Substitutions in an antibody Fv against an alphaproteobacterial single-stranded DNA-binding protein

Target sequence: MKDSAQAQIYGTMAKDLEIHNDLNGKVYGVATITVNKAVGYDPDTGEEIFEPRWFKIHITDESLLDFYKPLLHKDKKAIFIGELDIIQSCMDDSLAQVIIKVNNPLGIALMPKAPNN

Starting Fv, with VH and VL each numbered sequentially: VH: DVQLQESGPSLVKPSQTLSLTCSVTGDSIINNSWSWIRKFPGNRLEYMGYVDTFSGPSYNPSLKSRISITRDTSKNQYYLDLNSVTTEDTATYYCANFDLDYWGQGTLVTVSA VL: DIVLTQSPATLSVTPGNSVSLSCRASQSIKQVLHWYQQKSHESPRLLIKYALERESGIPSRFRGRGRGTRFRLSINSVETEDFGMYFCQQSDDSPYTFGGGTKLEIK

Here is the predicted structure of the unmutated complex.
């Protein structure tokens, strides 16, 4: 068995899917997902307090990118399942970022919004 | 929320480097990719390129060896340098986020002897 | 590069009437087309993204349609605040490109 790390993220697109180029000119997609985590209650109002967590998804499969480019927009609910990885900033050696790499069609889906009222 | 403000000289001489600053408030520049766009006289818009802290810059091929987009996280600013300008580079320059839904006010830069 | 051709270049309309602006792409861009408004002395403002999706705060009189290579922006019952420039922009392929614009002016 090879070493592996996997993660599943369910949340809300913080912005539209972005298409970036790596240093070799190869395109890949970047999704930013907000997961609002309950962290306590306001002592004055009694209301639940949420703190956002932001996760980065990288998609390198060209067919998957073409399919999701017109679909993965800000405020869409989505689930991502893929390889957990750590990348370094190519602009600053002191910066690192945790990402989830998704290259399997089964590792990504849009979810309907829950009904209001 | 997110606000962008361009700053820099309004007049640049031919063959010099055009240098502009975009100051970002309401978000950290690490959290987005940041773009430069220009609007020529006659209302033609050109996407110049972007910079991202992790993936680095990407430029419009029409500008390749002349353009540089850099950033300074401590100042929450990003920058445009356009080398070897000519009068054809006279335009209003805008900074914006990657998705182009937040724009600065724009700054007119005239390239003239 | 993907060329976006907007027509007409200028569109004169009396407030209260409806108009439709055209954007054609030189190749299919699916629905990855966005519409911007730019009034005098202002920066561009995103109206419609992905051909159909109105941005938050944009009045319902603005409607987008199309896919592939042919796109339109409709403005029902034009108001005086709607006059200005309208641009389409594609982000399906690099470099991103803009149309030449349609000027909406009072008749």
């Amino acid at each position: 068995m090879k070493d592996s790390a996997q993660a599943q993220i369910y949340g809300t697109m913080a912005k539209d899917l972005e298409i970036h180029n790596d240093l070799n000119g190869k395109v890949y997609g970047v999704a930013t997902i907000t997961v609002n985590k309950a962290v306590g209650y306001d002592p004055d109002t009694g209301e639940e307090i949420f703190e956002p967590r932001w996760f980065k998804i990288h998609i390198t499969d060209e067919s998957l990118l073409d399919f999701y480019k017109p679909l993965l927009h800000k405020d869409k609910k989505a689930i991502f399942i893929g390889e957990l990885d750590i990348i370094q900033s190519c602009m600053d050696d002191s910066l690192a970022q945790v990402i989830i790499k998704v290259n399997n069609p089964l590792g990504i889906a849009l979810m309907p919004k829950a009904p209001n009222n | 929320d997110v606000q962008l403000q361009e700053s820099g000289p309004s007049l640049v001489k031919p063959s010099q480097t055009l240098s502009l600053t975009c100051s970002v408030t309401g978000d950290s520049i690490i959290n987005n990719s940041w773009s430069w766009i220009r609007k020529f006289p006659g209302n033609r818009l050109e996407y110049m390129g972007y910079v991202d802290t992790f993936s680095g810059p990407s430029y419009n091929p029409s500008l390749k060896s002349r353009i540089s987009i850099t950033r300074d996280t401590s100042k929450n600013q990003y920058y445009l340098d356009l080398n070897s300008v000519t009068t054809e580079d006279t335009a209003t320059y805008y900074c914006a986020n990657f998705d182009l839904d937040y724009w600065g006010q724009g700054t007119l830069v005239t390239v003239s002897a | 590069d993907i060329v976006l051709t907007q027509s007409p270049a200028t569109l004169s309309v009396t407030p209260g009437n409806s108009v439709s602006l055209s954007c054609r792409a030189s190749q299919s861009i699916k629905q990855v087309l966005h519409w911007y408004q730019q009034k005098s002395h202002e920066s561009p403002r995103l109206l419609i993204k992905y051909a159909l999706e109105r941005e938050s705060g944009i009045p319902s009189r603005f409607r987008g349609r199309g896919r592939g290579t042919r796109f339109r922006l409709s403005i029902n019952s034009v108001e005086t605040e709607d006059f200005g420039m309208y641009f389409c922009q594609q982000s399906d392929d690099s470099p991103y490109t803009f149309g030449g614009g349609t000027k909406l002016e009072i008749k």

All structures and binding outcomes here are predictions from modeled interfaces, not measurements.

1. The modeled complex suggests that VL Y96S leaves binding about where it is in the starting design. The CDR-L3 tyrosine only grazes target I19, and serine finds no stable partner. The ring apparently contributes little, so the starting design remains the incumbent.

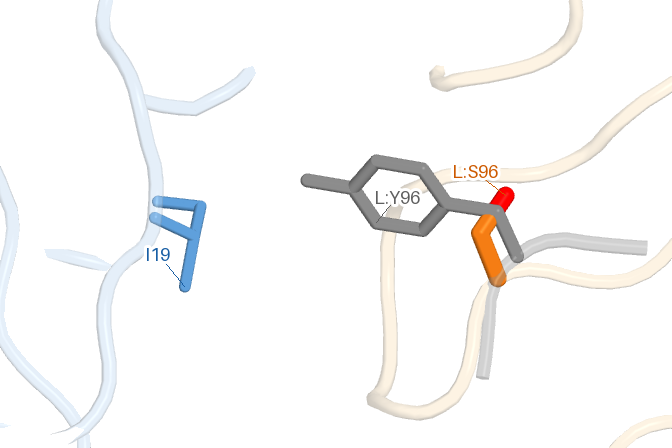
VL Y96S beside target I19, with the old side chain in gray, the new one in orange and target residues in blue. These views use one predicted model apiece and draw its polar contacts as dashes; the text follows the consensus of the predictions, so the two can differ.

2. For VH N32D with VL V32L/S94N, predicted binding is higher. In CDR-H1, aspartate turns a hydrogen bond to target K15 into a salt bridge, though it also brings a negative charge near target E18. In CDR-L1, the longer leucine keeps valine's contact with target P70 and reaches K69 as well. In CDR-L3, where serine had no lasting contact, asparagine hydrogen-bonds to target N21 and the backbone of I19.

The surroundings adjust too. VH S33, D52 and S55 give up interactions with target H20, and VH S55 bonds to target Y28 instead. VL Q31 settles against target P70, while VL Y50 gains a hydrogen bond to target D16. Each substitution has a plausible benefit, but their shares cannot be separated. All three enter the incumbent.

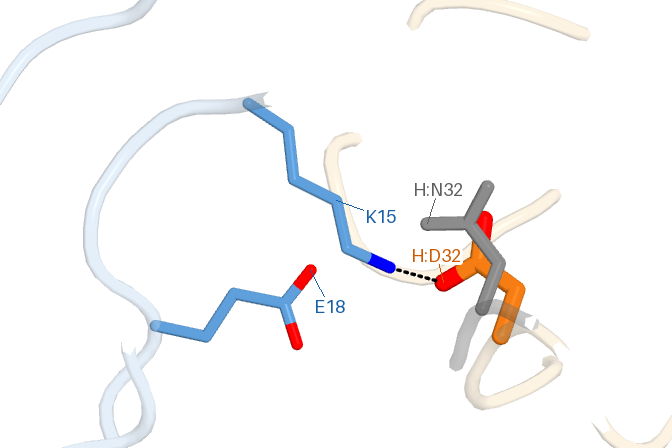
VH N32D with target K15 and E18.

3. When VH S55N is introduced into the incumbent, predicted binding declines. Asparagine keeps this CDR-H2 position's hydrogen bond to target Y28 and adds packing against it, while VH D99 is no longer close to the like charge of target D16. Both changes look favorable, so the contacts do not explain the decline. Serine stays.

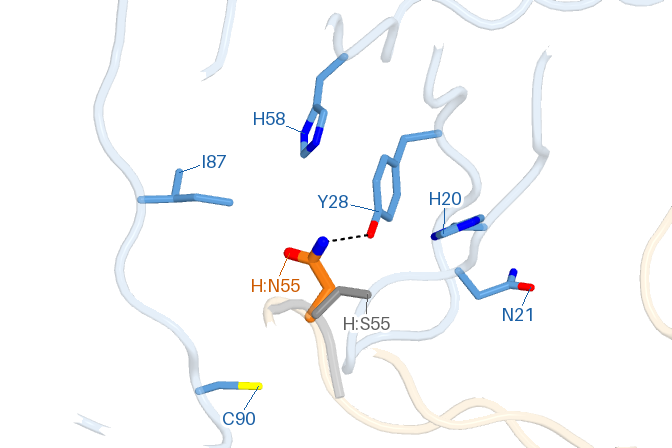
VH S55N among target H20, N21, Y28, H58, I87 and C90.

4. Here VH T53V/F98G lowers predicted binding sharply. In the incumbent, VH T53 in CDR-H2 bonds through its backbone to target S89, and VH F98 in CDR-H3 lies against target E18 and H20. The variant cannot be placed reliably on the target, so there are no new contacts to read. Glycine removes the whole aromatic side chain and makes the loop more flexible, which is a plausible cause, but valine may contribute. Neither is kept.

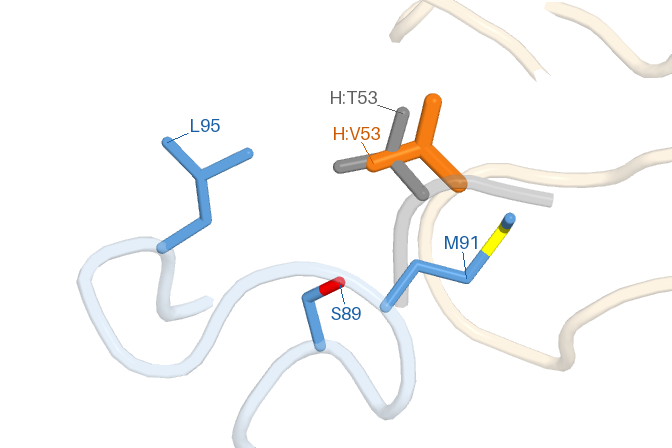
VH T53V with target S89, M91 and L95.

5. For this binder, VH S33H/F98N is predicted to hinder binding severely. Histidine in CDR-H1 turns a marginal contact with target H20 into a hydrogen bond and packing, and VH D52 and S55 also re-engage H20. However, asparagine at VH 98 retains only the contact with target E18, and VH Y50 loses its packing on H20. VH D52 also ends up near the negative charge of target E18 as VH D99 leaves it. The new contacts may be a poor substitute for aromatic rings around H20, though the pair does not isolate the cause. The incumbent stands.

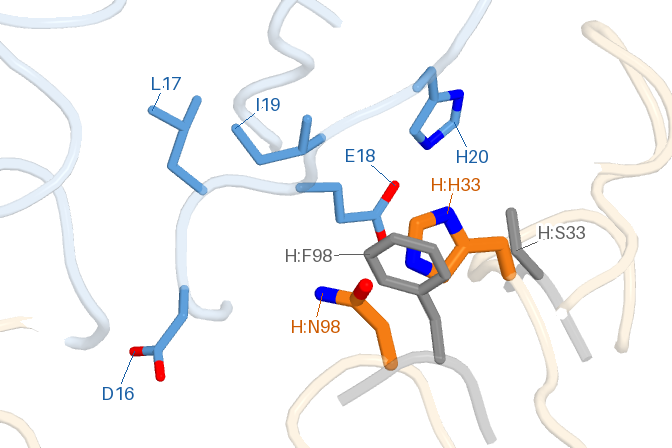
VH S33H/F98N with target D16, L17, E18, I19 and H20.

6. Predicted binding with VH D99N improves. The CDR-H3 aspartate sits near two acidic target residues, D16 and E18. Asparagine is similar in size but neutral, and it only brushes target K15, D16 and E18. With no new bond appearing, relief of charge repulsion is the likely explanation. The substitution is carried forward.

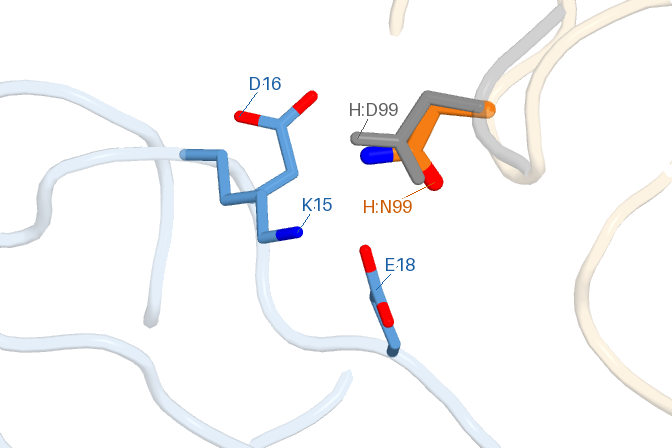
VH D99N near target K15, D16 and E18.

7. The modeled complex suggests that VH D52E/T53V with VL L32V greatly loosens binding relative to the incumbent. Glutamate rests against target H20, which aspartate barely reached. Valine at VH 53 preserves the backbone bond to target S89, and valine at VL 32 still meets target K69 as leucine did. Nearby, VL Q31 loses target P70 and VL E53 gains packing against target H73. These modest shifts do not account for so large a drop. VH T53V has now appeared in two much weaker variants, but neither tests it alone. All three are dropped.

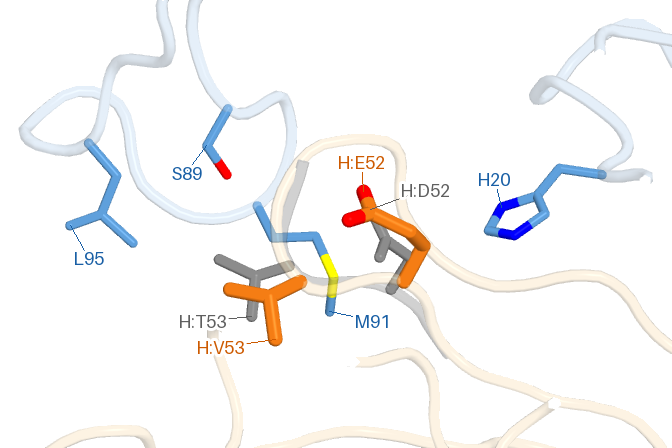
VH D52E/T53V with target H20, S89, M91 and L95.

8. For VL D92N, predicted binding is higher. This CDR-L3 position gives up its salt bridge to target K69 while keeping its backbone hydrogen bond there. In exchange, VL K30 forms a salt bridge with target D66, VL L32 regains target P70, and the framework residue VH R71 bonds to the backbone of target M91. Removing the charge may let the VL loops sit better against the target helix bearing D66 and K69. A salt bridge is evidently worth judging by its effect on the whole interface. Asparagine joins the incumbent.

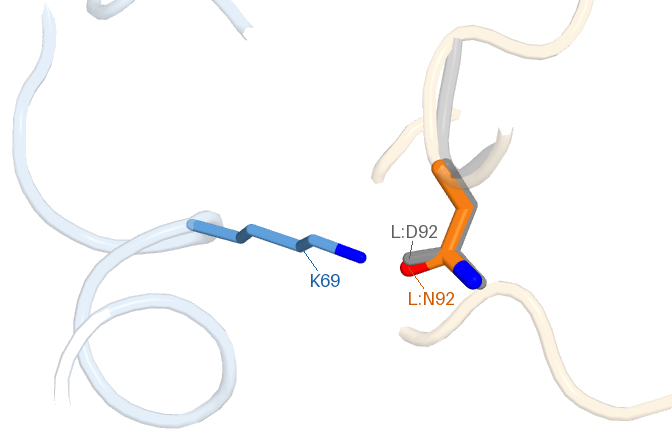
VL D92N beside target K69.

9. When VH N31R and VL S91T are introduced into the incumbent, predicted binding declines. VH N31 in CDR-H1 makes a backbone hydrogen bond to target K15. Arginine loses it and only skims target K15 and K56, both unpromising partners for another positive charge. In CDR-L3, threonine loses serine's faint contact with target I19. The salt bridge from VL K30 to target D66 and the bond from VL N94 to the target I19 backbone also disappear. Either substitution could be responsible, and neither is kept.

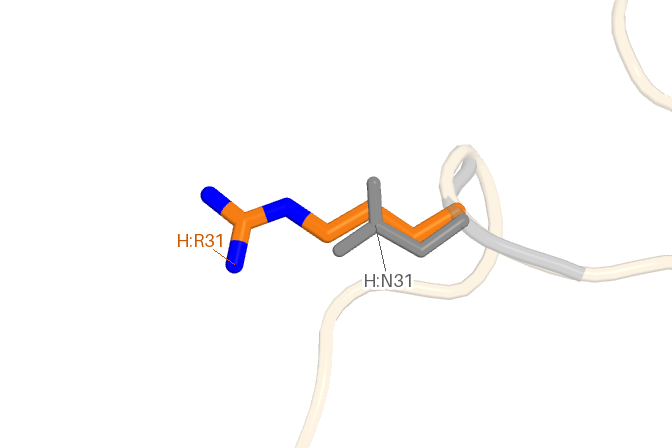
VH N31R, with no target residue close enough to be drawn.

10. Here VH Y50E lowers predicted binding sharply. This CDR-H2 tyrosine both packs against target H20 and hydrogen-bonds to the backbone of target N21, whereas glutamate holds no stable contact. The losses spread to the other chain, with VL N94 releasing target I19 and N21 and VL K30 leaving target P70. That suggests the tyrosine helps seat this target strand for both chains, a job a shorter, charged side chain cannot do. Tyrosine stays.

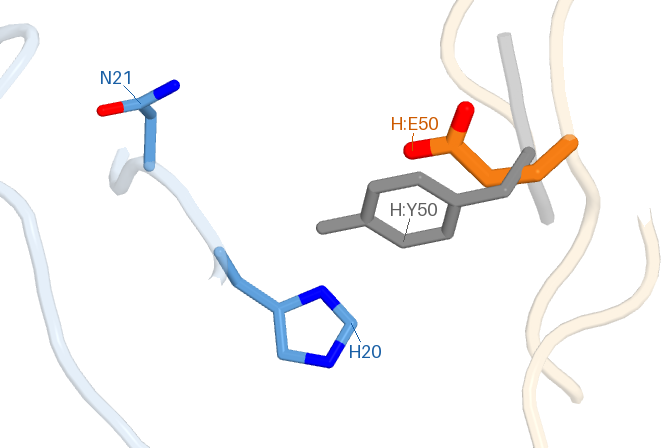
VH Y50E with target H20 and N21.

11. For this binder, VH T53P is predicted to hinder binding. The backbone hydrogen bond to target S89 survives, so the contacts offer no direct explanation. Proline restricts the backbone and, like the valine tried earlier, lacks threonine's hydroxyl. Threonine may therefore help shape CDR-H2, and it remains in the incumbent.

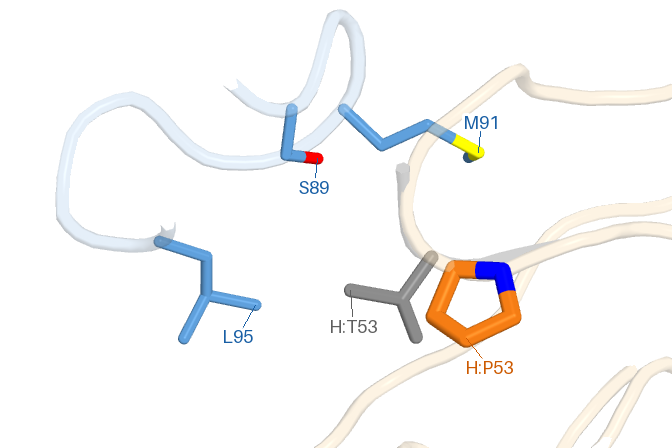
VH T53P with target S89, M91 and L95.

12. Predicted binding with VH S33R/F54L and VL E53Q worsens greatly. In the incumbent, VH S33 is only just within reach of target E18 and H20, and VL E53 in CDR-L2 hydrogen-bonds to target H73. VH F54 in CDR-H2 nestles against target S89, L95, A96 and Q97 and pairs backbone to backbone with C90. The variant yields no trustworthy binding geometry. Leucine might underfill the phenylalanine site, or arginine might crowd the H20 region, but the three effects cannot be disentangled. None is carried forward.

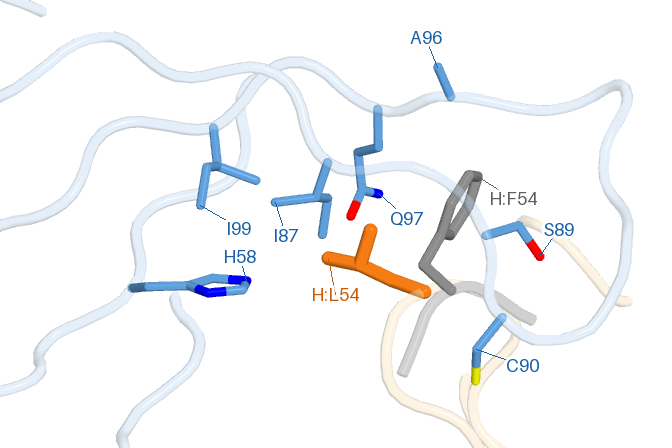
VH F54L, with the variant laid onto the earlier design's pose, among target H58, I87, S89, C90, A96, Q97 and I99.

13. The modeled complex suggests that VH S55T with VL D93T tightens binding relative to the incumbent. At VH 55, serine's hydrogen bond to target Y28 gives way to light contacts with target H20, L23, Y28, H58, I87 and C90. At VL 93 in CDR-L3, aspartate grazes target K69 and threonine has no persistent contact. The contacts show no obvious gain. Threonine's compact branch may suit the partly hydrophobic surroundings of VH 55 better than asparagine's amide did, or removing another CDR-L3 acid may help. Both enter the incumbent, with the credit unresolved.

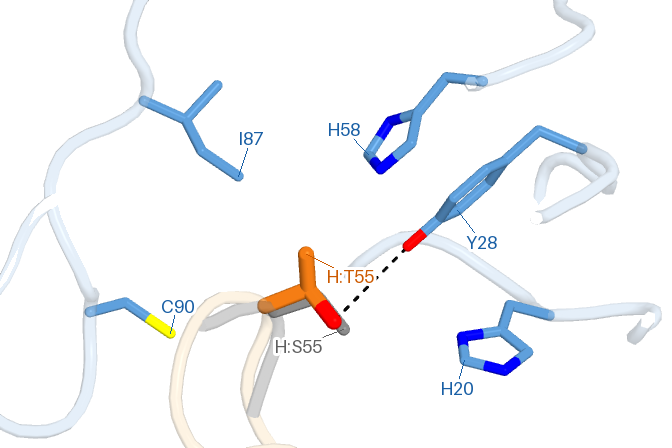
VH S55T among target H20, Y28, H58, I87 and C90.

14. For VH F98L, predicted binding is lower. Leucine still meets target E18 and H20, but VH D101 now lies near the like charge of target D16, and VL K30 swaps packing against target D66 for a bond to its backbone. This round isolates VH 98 and agrees with the combinations containing glycine and asparagine. Hydrophobicity alone seems insufficient, and the broad, flat ring probably fits better. Phenylalanine stays.

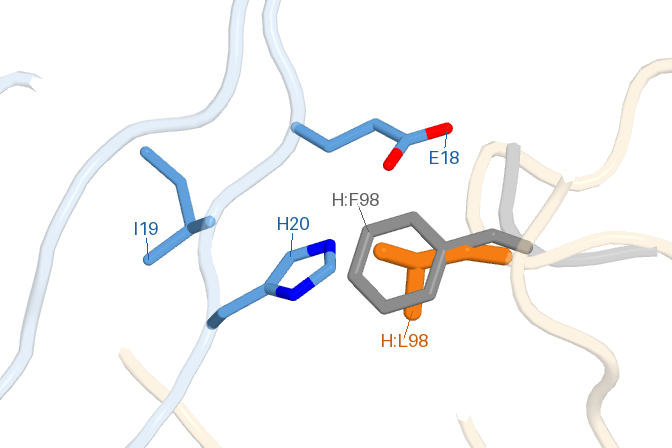
VH F98L with target E18, I19 and H20.

15. When VH I30F is introduced into the incumbent, predicted binding declines. The CDR-H1 isoleucine scarcely reaches target L95, and phenylalanine packs against it. Across the interface, however, the framework residue VL K49 loses its packing on target D16. The larger ring may nudge the whole Fv out of its preferred position, so isoleucine is retained.

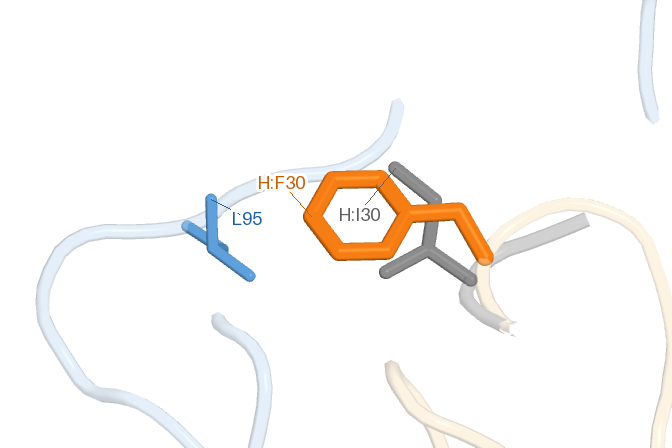
VH I30F beside target L95.

The overall best design comes from round 13 and carries VH N32D/S55T/D99N with VL V32L/D92N/D93T/S94N. Its interface is modeled with confidence, and it is predicted to bind far better than the start.

Final sequence: VH: DVQLQESGPSLVKPSQTLSLTCSVTGDSIINDSWSWIRKFPGNRLEYMGYVDTFTGPSYNPSLKSRISITRDTSKNQYYLDLNSVTTEDTATYYCANFNLDYWGQGTLVTVSA VL: DIVLTQSPATLSVTPGNSVSLSCRASQSIKQLLHWYQQKSHESPRLLIKYALERESGIPSRFRGRGRGTRFRLSINSVETEDFGMYFCQQSNTNPYTFGGGTKLEIK

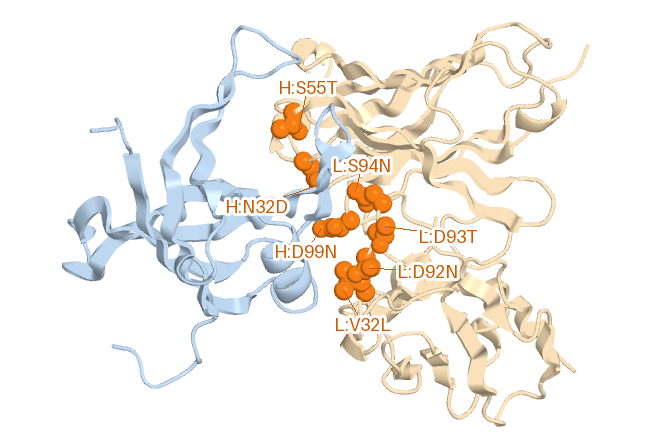
The whole final complex, with the target in pale blue, the binder in pale orange and side chains that differ from the start as orange spheres.

The predictions favor aromatic side chains around the target strand from E18 to N21. VH Y50 and F98 have the clearest support, since replacing either alone weakens predicted binding, and VL N94 adds hydrogen bonds to the same strand. The target patch from S89 to Q97 is held by the ring of VH F54, backbone bonds from VH T53 and F54, and VH R71 against M91. The case for phenylalanine at VH 54 rests mainly on its contacts, as it is never changed alone. Next door, the preferred designs keep threonine at VH 53 and a small hydroxyl side chain at VH 55.

Charge is favored in specific places: VH D32 opposite target K15, VL K49 opposite target D16, and VL K30 opposite target D66. Neutral asparagine is preferred over aspartate at VH 99 and VL 92. Hydrophobic VL L32 covers target K69 and P70, while VL Y50 and E53 engage target H73. The predictions argue against an acid at VH 99 facing target D16 and E18, loss of the rings at VH 50 and 98, proline at VH 53, asparagine at VH 55, and a bulky ring at VH 30, even where the substitution adds a local contact.